# Mutating a minibinder against a Nitrospinaceae recombinase domain

The target was a resolvase/invertase-type recombinase catalytic domain-containing protein from Nitrospinaceae.

Target sequence: MADPPDIDIERRLEDLHTAANKLNIEVVFSDLSDPEFPAKSGLCKIHGRDIILLDRTLPPAQQIEVLLETLRQFDLETIFLAAWIRDRLERPET

Starting binder: MLTLVIEFEFADGSGEEAFVLEVDPGLKSLLIYFLGQGLKEIFADSSIYPSAVTIYEDGDEIFAMSGDDVRGKSPKEIKDAVREVLNQ

Co-folded model of the target and the binder:
Amino acid sequence: MADPPDIDIERRLEDLHTAANKLNIEVVFSDLSDPEFPAKSGLCKIHGRDIILLDRTLPPAQQIEVLLETLRQFDLETIFLAAWIRDRLERPET
Amino acid sequence: MLTLVIEFEFADGSGEEAFVLEVDPGLKSLLIYFLGQGLKEIFADSSIYPSAVTIYEDGDEIFAMSGDDVRGKSPKEIKDAVREVLNQ
């Protein structure tokens, strides 16, 4: 039985949250498109702790790309990752 | 590396605290976001008063506002002053 597209995206996001947790990175969702204080999603450090601030208004596919690009900055050899994450991070696009 | 420090005092005189954020310069919009949200929360809370906003770039102070200057301005005015410095 094949998984529907929405379930596959949900599983991918869950896998990325698990990977971030293993690296001691907190993922925080917020509305970063607020006209008063618009901001880009990304990695910050608050009181020495790594936090990914993720815009919850982004399409899920873009949320996945932000998480992948952020995780690329860390040493991933120390943790178990879902295979699709390791495959994506090890494949440069030419 | 950009560092944002927002200092505030407790109105009962019990002490001071600071909020500290570090971001890459490519994410200065996140710094401005946290500045605006932090000041909005501080100004809405009658139990605390802002005492300073300081920004460092690689350890060098590039912005500072303290005392009556911070308390006499709105969050928007402080944010705009910071944005001007970051966009030089």

All structures and binding changes described here were computed by structure prediction, and none was measured.

## Helix 1 and strand 2

The first mutant changed binder Leu30 to Ile and Gly36 to Leu, and binding was predicted to improve. In helix 1, Leu30 had rested on target Leu53, whereas Ile30 also reached Gly42 and Cys44, although binder Phe34 lost its own contact with Cys44. Leu36 found no lasting partner. The branched isoleucine may have fitted this nonpolar patch better, but neither mutation was tested alone. This mutant became the template, the design on which further mutations were made.

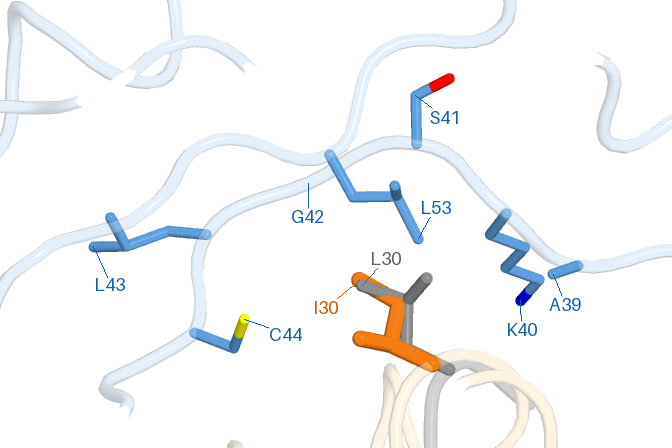
Leu30 to Ile near target Gly42, Cys44 and Leu53, with the old side chain gray, the new one orange and target residues blue. These views use one predicted model apiece and draw its polar contacts as dashes; only those that persist from model to model count as bonds in the text.

In silico, Phe19 to His, Glu22 to Trp and Ile30 to Tyr together lowered affinity sharply, leaving no reliable binding pose. In strand 2, Phe19 had covered target Ile46, and Glu22 had paired backbone to backbone with target Lys45. A more polar ring at 19 or a bulky one at 30 could have spoiled the nonpolar fit.

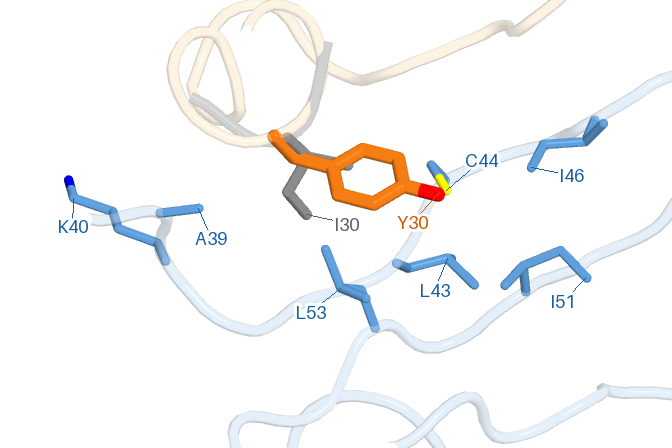
Ile30 to Tyr, laid onto the template's pose, near target Cys44, Ile46 and Leu53.

With Leu21 to Thr, Ile32 to Val, Tyr33 to Ile and Arg83 to His, predicted binding was far weaker than the template's, and the model could not place the binder with confidence. Leu21 had lain against target Cys44 and Ile46, and Arg83 against target Phe37. Tyr33 had hydrogen-bonded to target Ser30 while covering target Leu32 and Leu53. Isoleucine cannot make that bond, one of several possible causes.

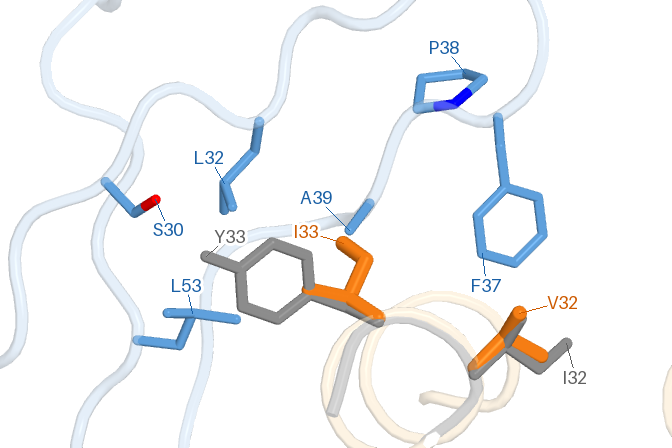
Tyr33 to Ile and Ile32 to Val, laid onto the template's pose, near target Ser30, Leu32 and Leu53.

Ala18 to Met, Phe19 to Val, Leu21 to Phe and Glu22 to Val greatly weakened predicted affinity, and no convincing complex emerged. All lay in strand 2, which ran along target Cys44 to His47. Backbone hydrogen bonds need no particular side chain, but so much reshaping may have pushed the strands out of alignment.

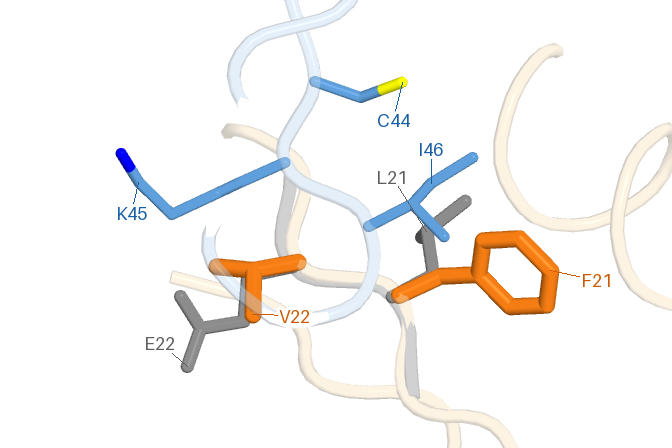
Glu22 to Val and Leu21 to Phe, laid onto the template's pose, beside target Cys44, Lys45 and Ile46.

For the mutant with Leu21 to Asp and Leu27 to Trp, modelled binding deteriorated severely, with no dependable pose. Aspartate put a charge where leucine had met target Cys44 and Ile46, which is usually costly. Tryptophan may also have been too large for the loop position where Leu27 had lain against target Lys40 and Gly42.

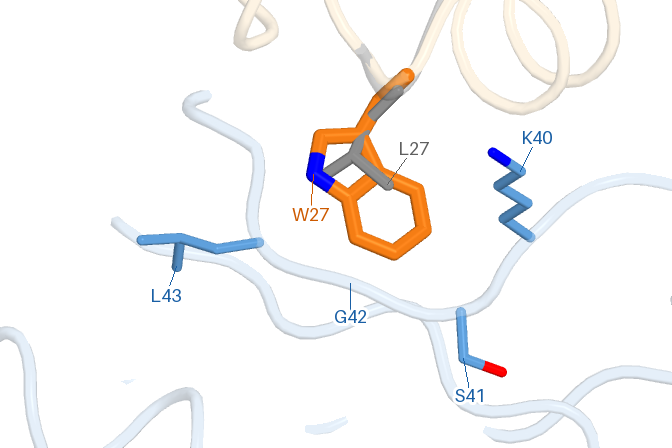
Leu27 to Trp, laid onto the template's pose, beside target Lys40 to Leu43.

## Helix 3 and the loops around the strand pair

The mutations Ile32 to Arg and Lys76 to Gln left predicted affinity about the same. Binder position 32 held no stable contact either way. Gln76, in helix 3, gave up the lysine's salt bridge to target Glu36, while binder Tyr33 replaced Arg83 against target Phe37. The bridge apparently mattered little here, as is common for exposed ion pairs, and the template was kept.

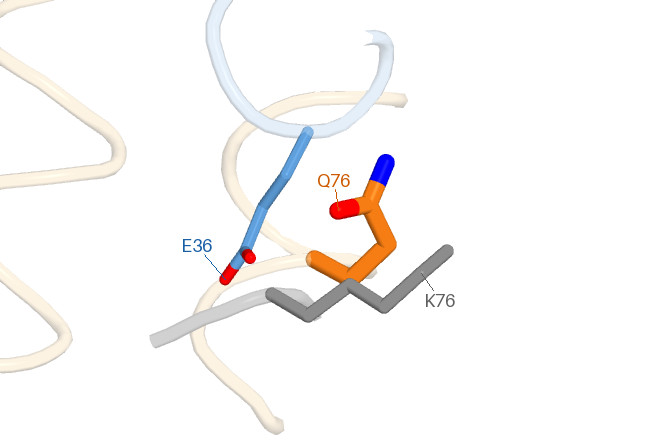
Lys76 to Gln beside target Glu36.

Changing Phe19 to Tyr, Val20 to Ala, Glu22 to Asp and Ile30 to Lys would probably compromise binding badly, according to the model, which found no trustworthy pose. Lysine brought a charge to the patch of target Gly42, Cys44 and Leu53. Alanine and aspartate also favor strands less than the residues they replaced, which may have loosened the pairing with target His47 and Lys45.

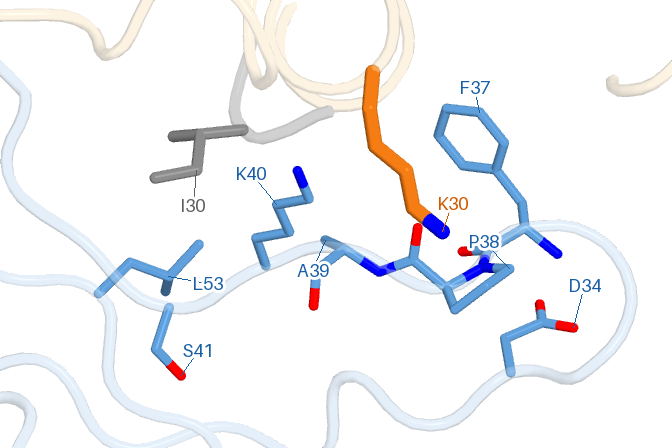
Ile30 to Lys, laid onto the template's pose, near target Phe37, Ala39, Lys40 and Leu53.

In silico, Ala18 to Tyr, Val20 to Ser, Ser29 to Tyr and Tyr33 to Phe lowered affinity. The backbone bonds to target His47 survived, and Tyr18 added packing there. However, Tyr29 lost the serine's hydrogen bond to the backbone of target Lys40, and Phe33 lacked the hydroxyl that had bonded to target Ser30. Binder Leu27 also left target Lys40. New contacts, including Tyr29 on target Phe37 and a salt bridge from Lys79 to target Glu36, apparently did not compensate.

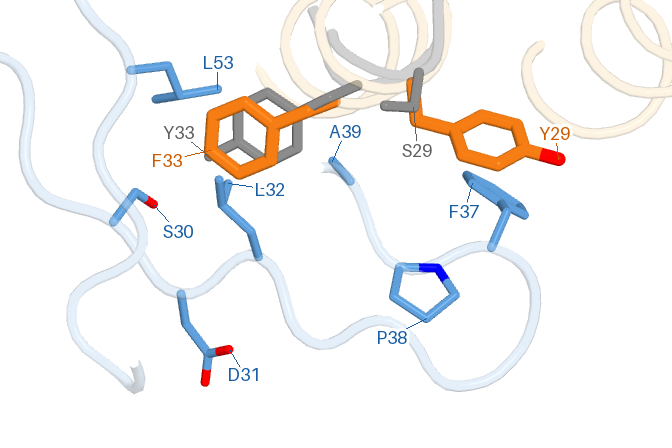
Tyr33 to Phe and Ser29 to Tyr near target Ser30, Leu32, Phe37 and Ala39.

Binding with Ala18 to Met, Leu27 to Ala, Phe34 to Val and Arg83 to Ser was predicted to be weaker than the template's. Ala27 no longer reached target Lys40 and Gly42, Val34 left target Ile46 and only grazed Leu53, and Ser83 fell short of target Phe37. Position 18 lost its bond to target His47, and Lys76 its salt bridge. Shorter side chains had probably uncovered too much surface.

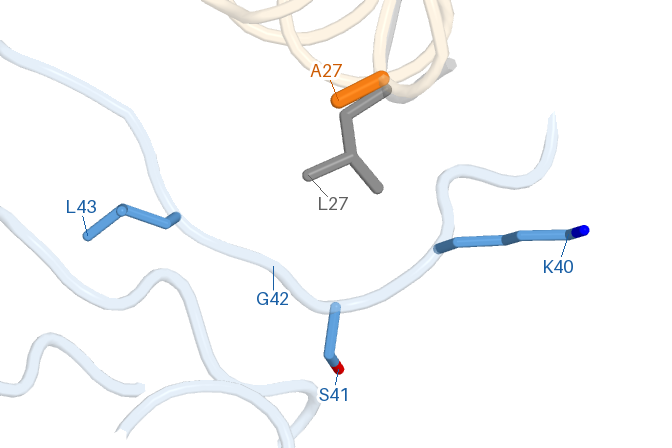
Leu27 to Ala beside target Lys40 and Gly42.

## The patch around target Ile46 and Leu53

Val20 to Leu, Phe34 to Tyr and Gly38 to Tyr improved predicted affinity, and this mutant became the template. The contacts did not explain why. Leu20 kept the backbone pairing with target His47, Tyr34 covered target Ile46 and Leu53 as phenylalanine had, and Tyr38 made no persistent contact. Replacing a glycine may have steadied helix 1.

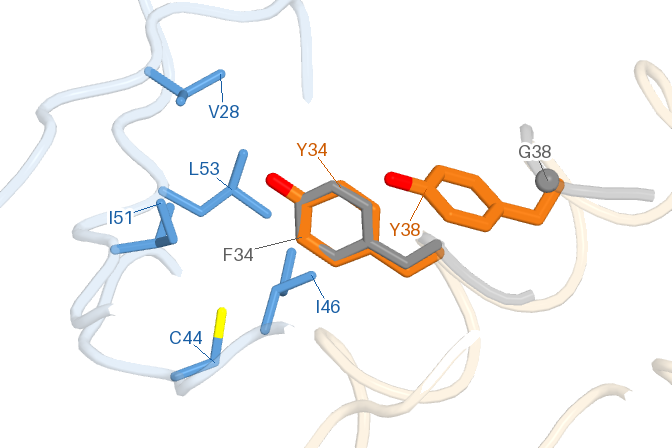
Phe34 to Tyr and Gly38 to Tyr, shown with target Cys44, Ile46 and Leu53.

For Leu20 to Phe, Leu27 to Ala, Tyr34 to Arg and Arg83 to Lys, computed binding deteriorated steeply, and the pose became uncertain. Arginine placed a charge where a ring had covered target Ile46 and Leu53, and Ala27 again removed the side chain that had met target Lys40 and Gly42. Either could have contributed.

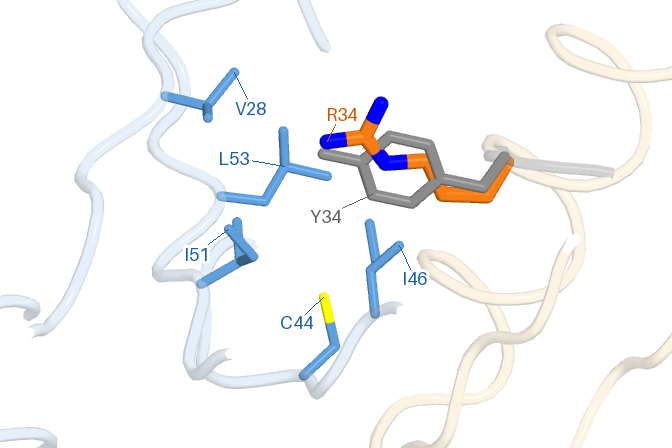
Tyr34 to Arg, laid onto the template's pose, near target Ile46, Ile51 and Leu53.

The mutations Leu20 to Met, Glu22 to Ile and Leu27 to Phe heavily compromised predicted affinity, leaving no credible pose. Glu22 had lain along target Lys45, whose positive charge isoleucine could not complement. Larger and smaller replacements for Leu27 had now both accompanied losses, suggesting a close fit at target Lys40 and Gly42.

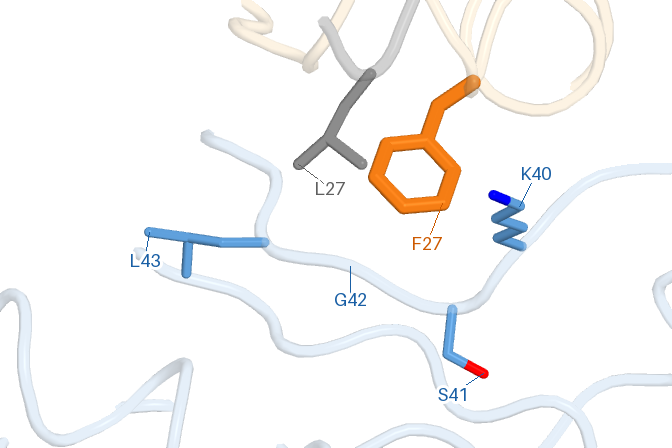
Leu27 to Phe beside target Lys40, Ser41 and Gly42.

With Ala18 to Asp, Leu21 to Tyr and Ile30 to Tyr, binding would probably be far poorer; the model settled on no clear pose. Ala18 had bonded through its backbone to target His47. Leu21 had fitted against target Ile46, and Ile30 against Gly42, Cys44 and Leu53, so the tyrosines may have crowded the centre of the interface.

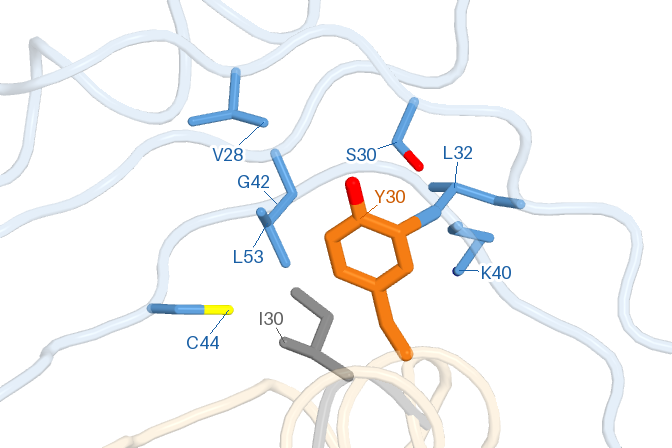
Ile30 to Tyr near target Gly42, Cys44 and Leu53.

In silico, binder Phe43 to Tyr and Ser47 to Lys made little difference to affinity. Neither position, in helix 1 and a following loop, engaged the target consistently before or after, which probably explained the indifference. The template stayed as it was.

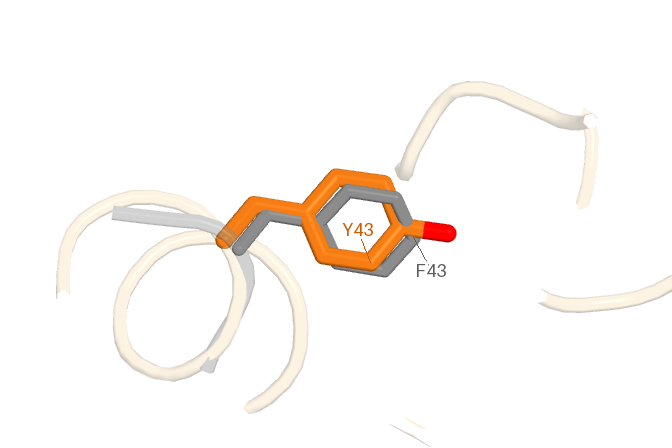
Binder Phe43 to Tyr, with no target residue close enough to be drawn.

Predicted binding with Ala18 to Pro, Glu22 to Tyr, Tyr34 to Glu and Arg83 to Leu fell far below the template's. Tyr22 preserved the contacts with target Lys45, and Leu83 those with target Phe37. Proline, which has no backbone NH, lost the bond to target His47, and Glu34 hardly reached target Ile46 and Leu53. Trading a ring for a charge on that nonpolar surface was a likely contributor.

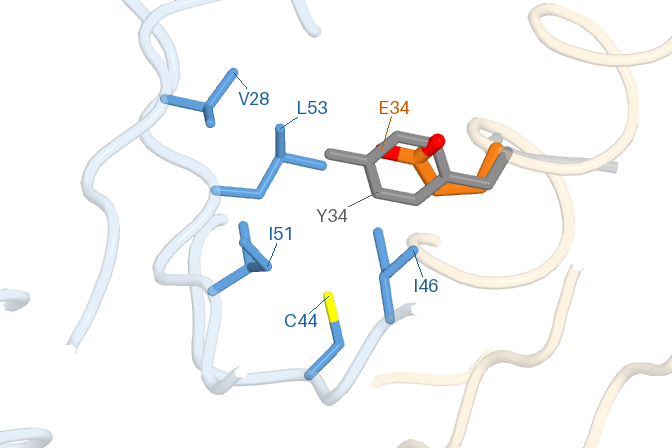
Tyr34 to Glu near target Ile46, Ile51 and Leu53.

## Target Ser30 and the Glu36–Phe37 loop

Leu20 to Ile and Tyr33 to His weakened predicted affinity. Ile20 maintained the pairing with target His47. His33 kept its contact with target Leu53 but lost the hydrogen bond to Ser30 and the packing against Leu32 and Ala39, so the smaller ring seemed the likelier cause.

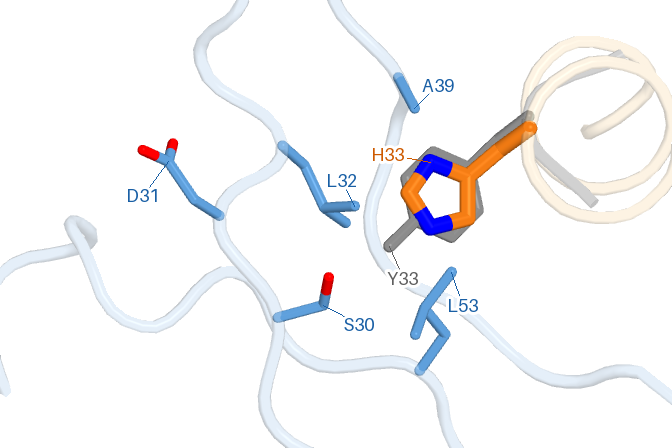
Tyr33 to His near target Ser30, Leu32, Ala39 and Leu53.

For the mutant with Phe19 to Ile, binder Lys40 to Arg, Lys79 to Tyr and Asp80 to Tyr, modelled binding improved, and it became the template. Lys79 had only brushed target Glu36, and Asp80 had had no steady partner. Now both tyrosines lay against target Phe37, joined by Lys76, and Tyr80 also packed against and hydrogen-bonded to Glu36. Binder Gly26 and Ile30 gained contacts with target Lys40. Ile19 gave up target Ile46, and Arg40 only skimmed Phe37. The aromatic cluster, with one less acid near Glu36, was the most plausible source of the gain, though it was not tested separately.

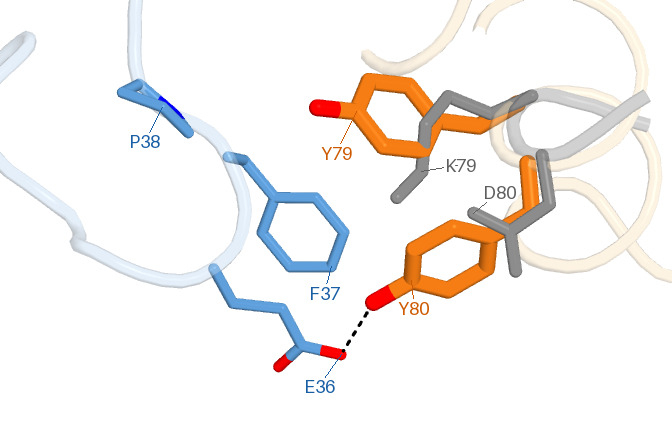
Lys79 to Tyr and Asp80 to Tyr beside target Glu36, Phe37 and Pro38.

The mutations Ala18 to Leu, Leu21 to Phe, Ser29 to Pro and Tyr33 to Ala drastically reduced predicted affinity, and no well-defined pose remained. Proline removed the hydroxyl that had bonded to the backbone of target Lys40. Alanine could neither bond to target Ser30 nor span Leu32, Ala39 and Leu53, and Phe21 may have crowded target Ile46.

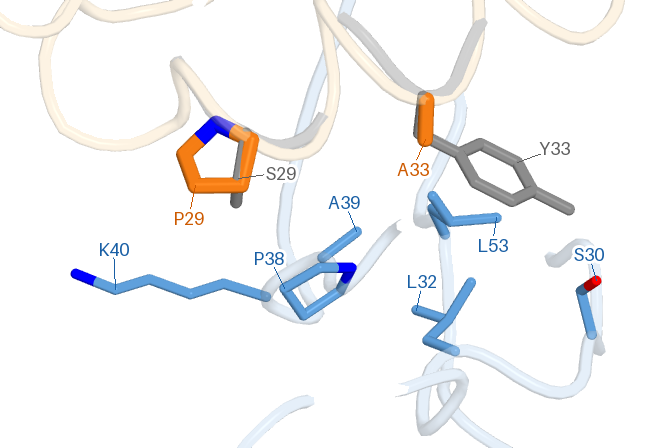
Ser29 to Pro and Tyr33 to Ala, laid onto the template's pose, near target Ser30, Ala39, Lys40 and Leu53.

With Leu20 to Ile, Tyr33 to His and Ile55 to Val, binding would probably be about unchanged, and the template was retained. Ile20 still paired with target His47, and Val55 made no regular contact, though Tyr80 lost its packing on target Glu36. His33 again missed target Ser30, but this time kept Leu32, Ala39 and Leu53. That may explain why a previously unfavorable pair was tolerated, and suggests that coverage mattered more here than the hydrogen bond.

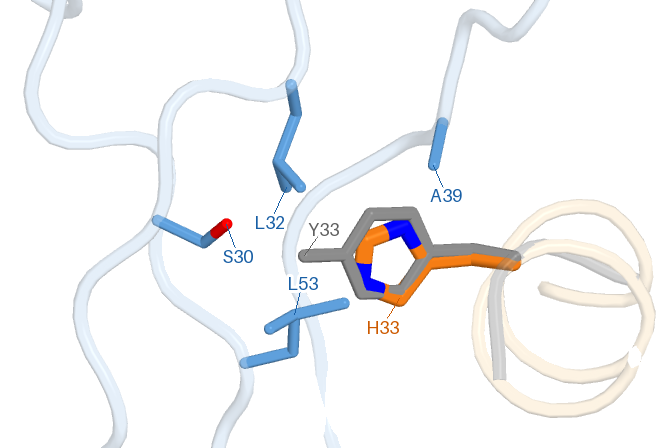
Tyr33 to His among target Ser30, Leu32, Ala39 and Leu53.

## What the target wants from a binder

The best design carried Ile19, Leu20, Ile30, Tyr34, Leu36, Tyr38, Arg40, Tyr79 and Tyr80. Its predicted binding was far better than that of the starting binder, with a confidently modelled interface.

Final binder: MLTLVIEFEFADGSGEEAILLEVDPGLKSILIYYLLQYLREIFADSSIYPSAVTIYEDGDEIFAMSGDDVRGKSPKEIYYAVREVLNQ

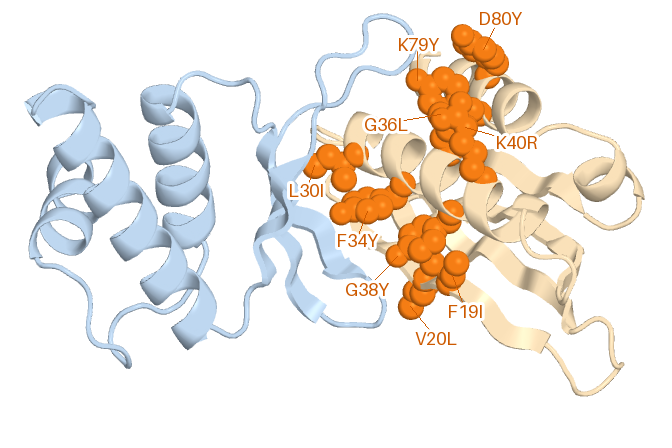
The final complex, with the target pale blue, the binder pale orange and the side chains that differ from the start as orange spheres.

The predictions favored a binder strand pairing through positions 20 and 22 with the backbone of target His47 and Lys45. Beside it, they favored medium aliphatic side chains: Leu21 on target Ile46, Val23 on Cys44, Leu27 on Lys40 and Gly42, and Ile30 reaching across to Leu53. Helix 1 did best with an aromatic ring at 34 over target Ile46 and Leu53, tyrosine at 33 bonding to target Ser30 and covering Leu32 and Ala39, and a small serine at 29 bonding to the backbone of target Lys40. In helix 3, tyrosines at 79 and 80 suited target Phe37 and Glu36.

The predictions disfavored charges at binder positions 21, 30 and 34, bulky rings at 21, 27 and 30, small side chains at 27, 33 and 34, and replacement of Glu22. Because every mutant carried several mutations, these preferences remain inferences from recurring patterns.